Client: A leucine at the very tip of the chain marks this site on a PF04359 family protein from Bacteriovoracales.

The target is: MASTEKLKELLDNEYDWPSYYLFKFVVHSDHVDTFKVIVEHDNFMERPSKNGKYVSLTFKKLMNSSEEVLLIYEKVSTVPGIISL

The starting nanobody is: EVQLVESGGGLVQAGGSLGLSCSASGLSFRFLDRGWYRQAPGKQREFVARIDIQGFTDYADTVKGRFTISRDNAKNTVYLQMNSLKPEDTAVYYCSSIDEDLDEYWGQGTLVTVSS

Consultant: That is target L85, which the binder's CDR1 and CDR2 loops both touch. Numbering is sequential along each chain, not an antibody scheme. Every structure and outcome here is computed, with nothing measured.

Client: Take the start as the reference. The first round makes binder replacements S28T, F31L, Q54A and I98L.

Consultant: S28 and F31 lack steady contacts. Q54 touches target S84 and L85, hydrogen-bonding to the latter's backbone, and I98 meets target Y54. Predicted affinity is far lower, and no reliable pose emerges to show which replacement is responsible.

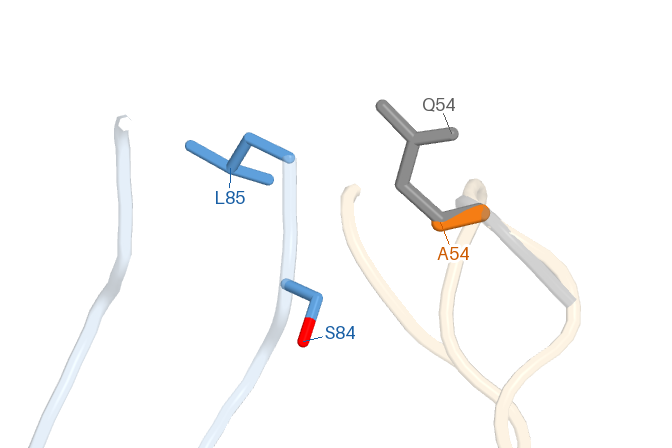
Q54A beside target S84 and L85, with the old side chain gray, the new orange and the target blue. Here and below, any dashes link polar atoms that lie close in one sampled model; only those that persist from model to model count as bonds in the text.

Client: What about I53K alone?

Consultant: I53 rests against target L85. Lysine is predicted to impair binding and leaves the pose uncertain. A long, charged side chain probably suits that nonpolar neighbor poorly.

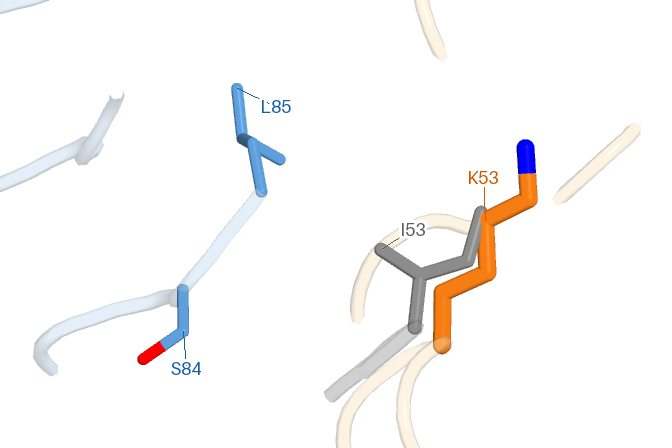
I53K beside target S84 and L85.

Client: And D52N, Q54N, F56N and E104G?

Consultant: D52 touches target I83 and hydrogen-bonds to S84. Q54 meets target S84 and L85, F56 meets target Y73 and S84, and E104 forms a salt bridge with target K53 and a hydrogen bond with target Y54. The calculation strongly disfavors the set, giving no dependable pose. Several anchors may go at once.

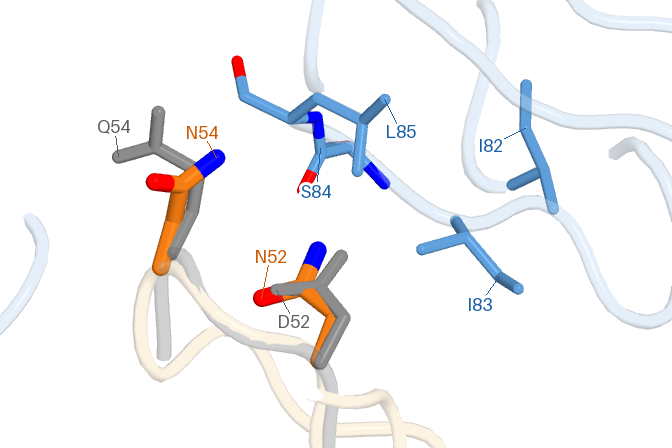
Q54N and D52N overlaid on the earlier pose, near target I83, S84 and L85.

Client: How do D52T, I53H, F56W and I98G fare?

Consultant: The first three positions cover target Y73 and I83 through L85, while I98 touches target Y54. Predicted affinity is much lower. The binder cannot be placed confidently, so the cause stays open.

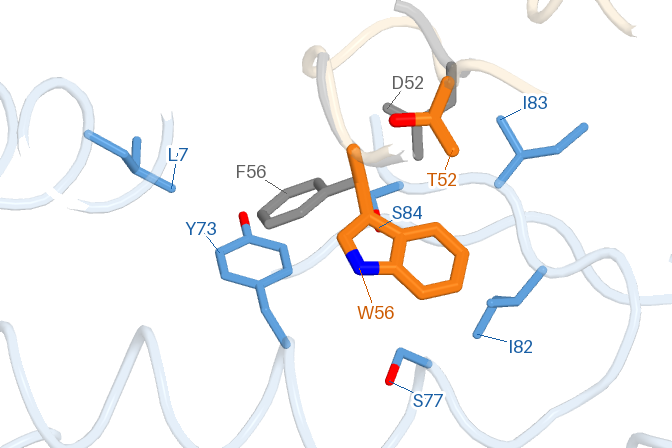
F56W and D52T overlaid on the earlier pose, near target Y73, I83 and S84.

Client: Next come S28T, L32I and Q54L.

Consultant: S28 has no stable partner, L32 touches target L85, and Q54 bonds to that residue's backbone. This round is predicted to improve binding and becomes the reference. T28 stays free, I32 adds target I83, and L54 loses the hydrogen bond but touches target Y73 alongside S84 and L85. Broader nonpolar packing probably helps, though no replacement is isolated.

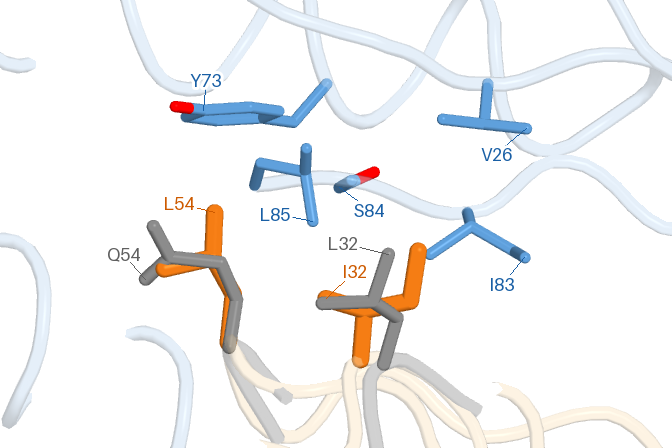
Q54L and L32I among target Y73, I83, S84 and L85.

Client: What of I53L, I98L and E100D?

Consultant: I53 touches target L85, I98 touches target Y54, and E100 has no lasting contact. Predicted affinity is lower. Both leucines keep those partners and D100 grazes target R47, so the contacts don't explain the drop.

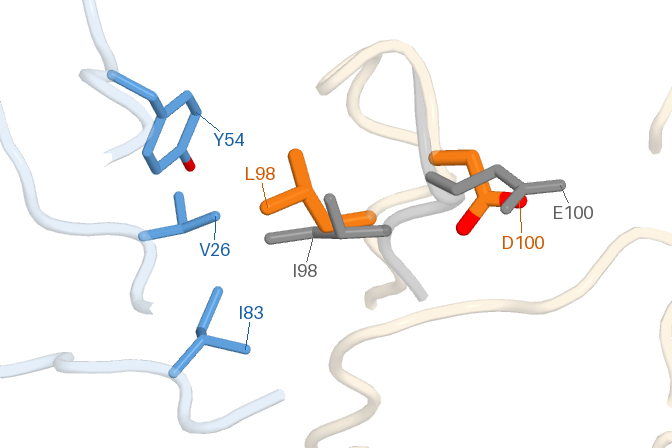
I98L and E100D with target V26, Y54 and I83.

Client: And I53G, L54E, I98L and L102M?

Consultant: I53 and L54 share target L85, I98 meets target Y54, and L102 lies against target V26, S49 and Y54. The combination is predicted to impair binding greatly, with no settled pose. Putting charge into L54's packing may contribute.

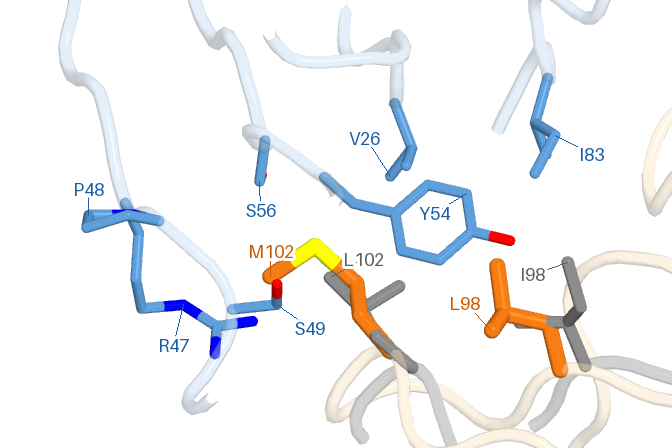
L102M and I98L near target V26, S49 and Y54.

Client: What does D52N do by itself?

Consultant: D52 sits against target I83 and S84, hydrogen-bonding to the S84 backbone. Predicted affinity is far lower, and the pose is unresolved. Asparagine is nearly the same size, suggesting that aspartate's charge or its two accepting oxygens matter.

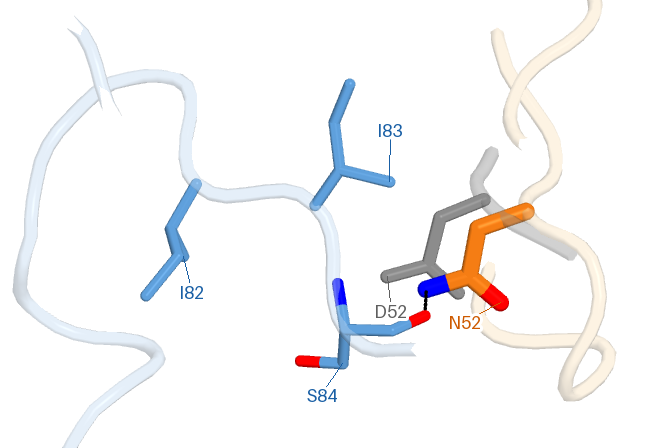
D52N beside target I82, I83 and S84.

Client: Then T28S, I53L, L54K and I98L?

Consultant: T28 is unengaged, I53 meets target L85, L54 spans target Y73, S84 and L85, and I98 meets target Y54. The calculation disfavors this round. Binder K54 gains hydrogen bonds to the backbones of target M1, S84 and L85 but loses Y73, while the other positions' contacts are unchanged. Extra hydrogen bonds may not repay lost packing.

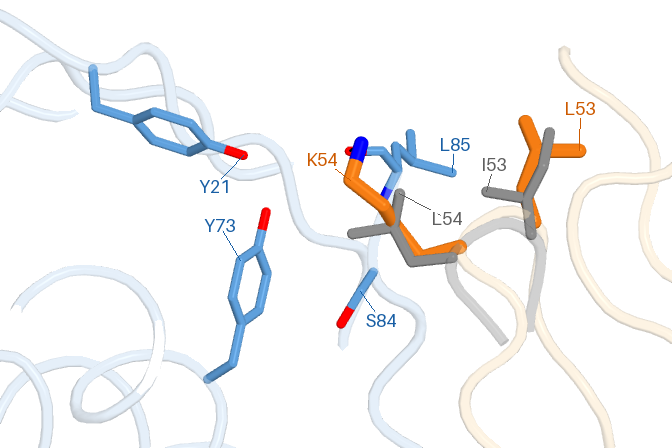
L54K and I53L near target Y73, S84 and L85.

Client: How about D33E, I53M, I98A and E104N?

Consultant: The old residues contact target I83, L85, Y54 and K53, respectively. Predicted affinity is much lower, without a trustworthy pose. Asparagine cannot keep E104's salt bridge, one possible cause among several.

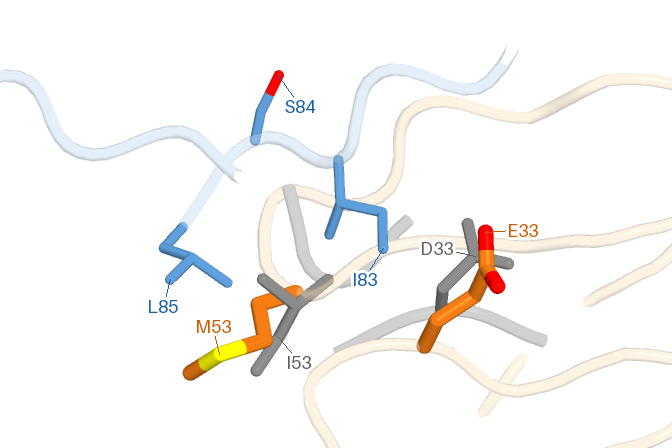
I53M and D33E beside target I83, S84 and L85.

Client: And I32L, L54D, F56D and E104Q?

Consultant: I32, L54 and F56 together cover target L7, Y73 and I83 through L85, while E104 bonds to target K53 and Y54. The calculation heavily disfavors the set and finds no convincing pose. New carboxylates on a largely nonpolar surface are plausibly costly.

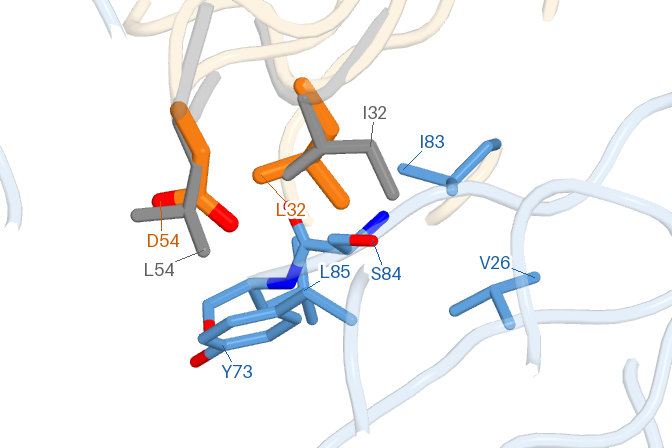
I32L and L54D overlaid on the earlier pose, near target Y73, I83 and L85.

Client: What happens with D33V, I53L and L102Q?

Consultant: D33 meets target I83, I53 meets target L85, and L102 touches target V26, S49 and Y54. They are predicted to impair binding severely, leaving the placement uncertain. Polar glutamine might pack less well than leucine, but its share is unknown.

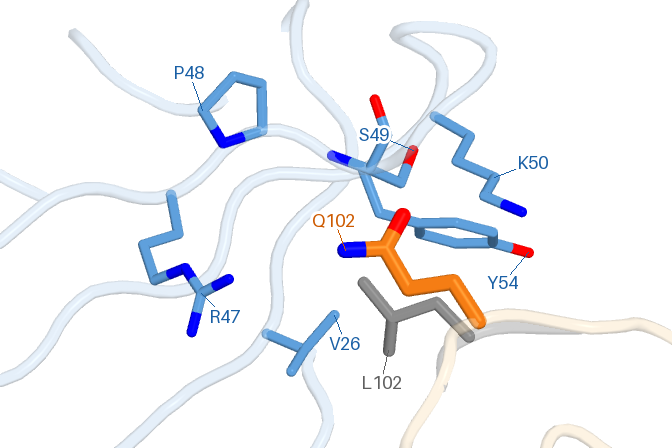
L102Q overlaid on the earlier pose, near target V26, S49 and Y54.

Client: And D33Y alone?

Consultant: D33 lies against target I83. Predicted affinity is far lower, with no clear pose. The aromatic ring is probably too bulky there.

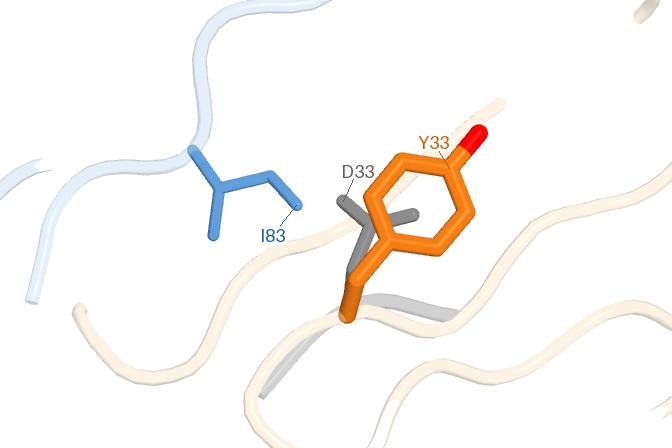
D33Y beside target I83.

Client: What about I53A?

Consultant: I53 leans on target L85. Predicted affinity is higher, making this the reference. Alanine keeps that contact, and binder L54 gains a backbone-to-backbone hydrogen bond with target S84. A smaller side chain may let the loop settle closer.

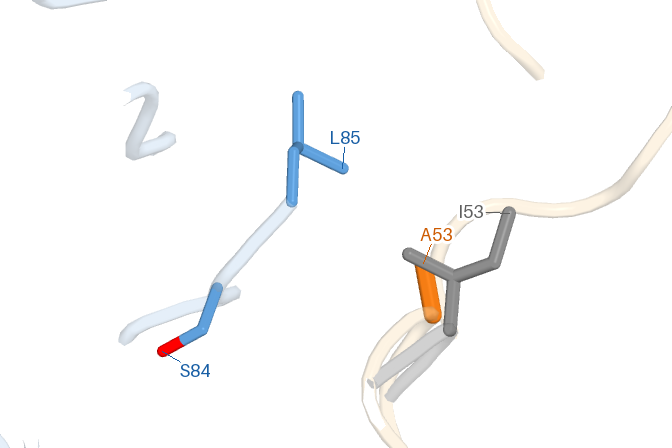
I53A beside target S84 and L85.

Client: Next are I32Y, G55T and T57P.

Consultant: I32 touches target I83 and L85, G55 brushes target S3, and T57 has no regular partner. The calculation strongly disfavors them, and no firm pose results. Crowding by tyrosine or a distorted CDR2 could be responsible.

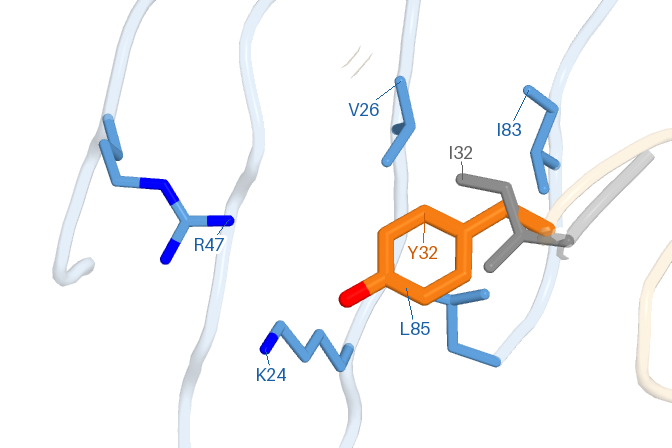
I32Y near target V26, I83 and L85.

Client: How does F56D fare alone?

Consultant: F56 rests on target Y73 and S84. Aspartate is predicted to impair binding sharply, with no credible pose. A small, charged group presumably cannot replace the ring's packing.

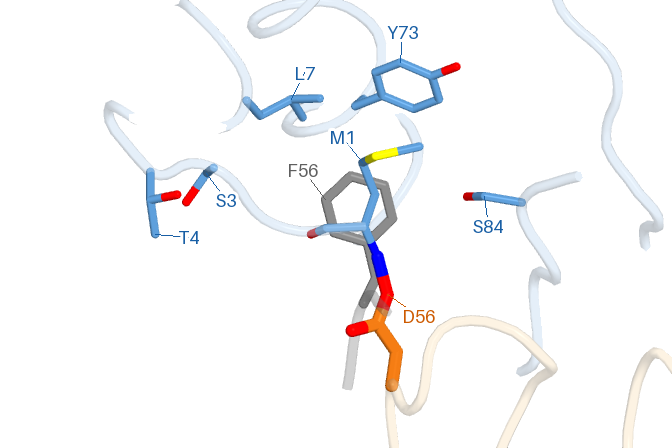
F56D near target L7, Y73 and S84.

Client: And T57P alone?

Consultant: T57 makes no steady target contact. Predicted affinity is lower. Proline makes none either, but binder A53 loses target L85 and binder L54 loses its backbone bond to target S84. Proline's rigid backbone likely reshapes the loop.

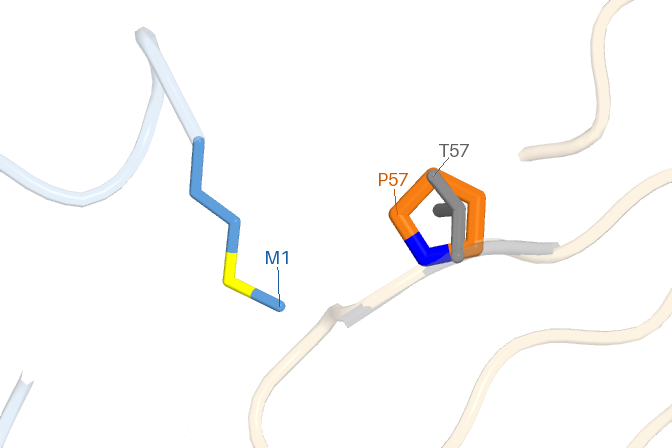
T57P with target M1.

Client: What does E100D do by itself?

Consultant: E100 only skims target R47. Predicted affinity is about the same, so the reference stands. The D100 backbone hydrogen-bonds to target R47 and binder I32 reaches target V26, yet these additions bring no evident gain.

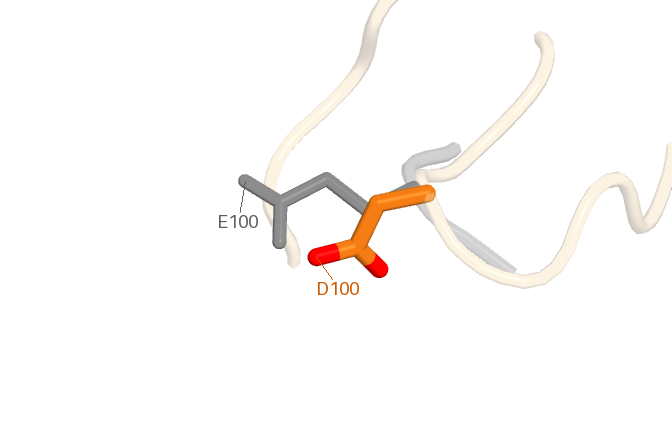
E100D, with no target residue close enough to draw.

Client: And F29S, D33A, I98L and E100D together?

Consultant: F29 lacks a steady partner, D33 touches target I83, I98 meets target Y54, and E100 grazes target R47. The calculation favors this round, which becomes the reference. S29 stays free, A33 and L98 keep those partners, and the D100 backbone bonds to target R47. Binder I32 gains target V26, while binder R50 and L54 lose hydrogen bonds to the backbones of target I82 and S84. Removing a charge beside target I83 may help, but only E100D has a round of its own, and that one is neutral.

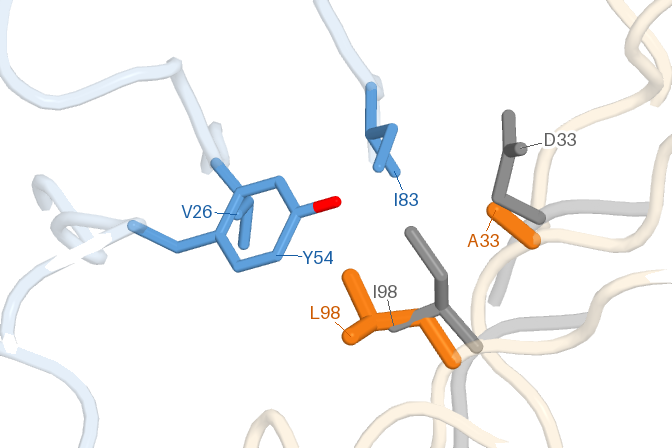
I98L and D33A with target V26, Y54 and I83.

Client: Which design is best overall?

Consultant: This last reference, with predicted affinity far higher than the start's. It carries S28T, F29S, L32I, D33A, I53A, Q54L, I98L and E100D.

Its sequence is: EVQLVESGGGLVQAGGSLGLSCSASGLTSRFIARGWYRQAPGKQREFVARIDALGFTDYADTVKGRFTISRDNAKNTVYLQMNSLKPEDTAVYYCSSLDDDLDEYWGQGTLVTVSS

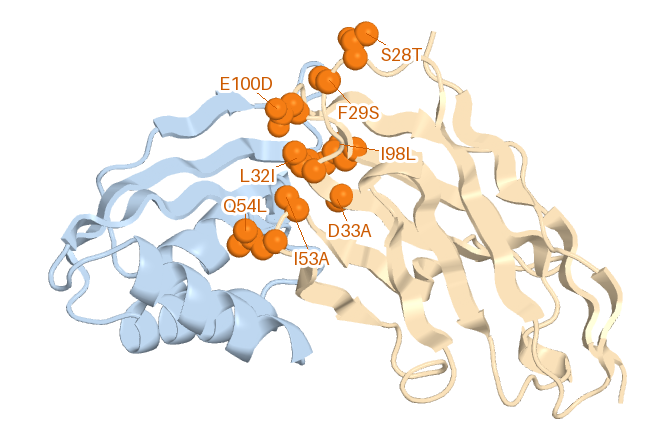
The final complex, with the target pale blue, the binder pale orange and side chains that differ from the start as orange spheres.

Client: So what does this target want from a binder?

Consultant: The predictions favor nonpolar cover over target Y73 and I83 through L85: isoleucine at binder position 32, leucine at 54, phenylalanine at 56, and small alanines at 33 and 53. Among them, binder D52 supplies a hydrogen bond to the target S84 backbone. Single replacements support the choices at 52, 53 and 56 most directly.

In CDR3, the favored design sets L98 against target Y54 and L102 against target V26 and S49, while acidic D103 and E104 form salt bridges with target K50 and K53. Their individual contributions remain uncertain.

The predictions argue against tyrosine at binder position 33, even the conservative asparagine at 52, lysine at 53, aspartate at 56, proline at 57 and, less certainly, charge at 54.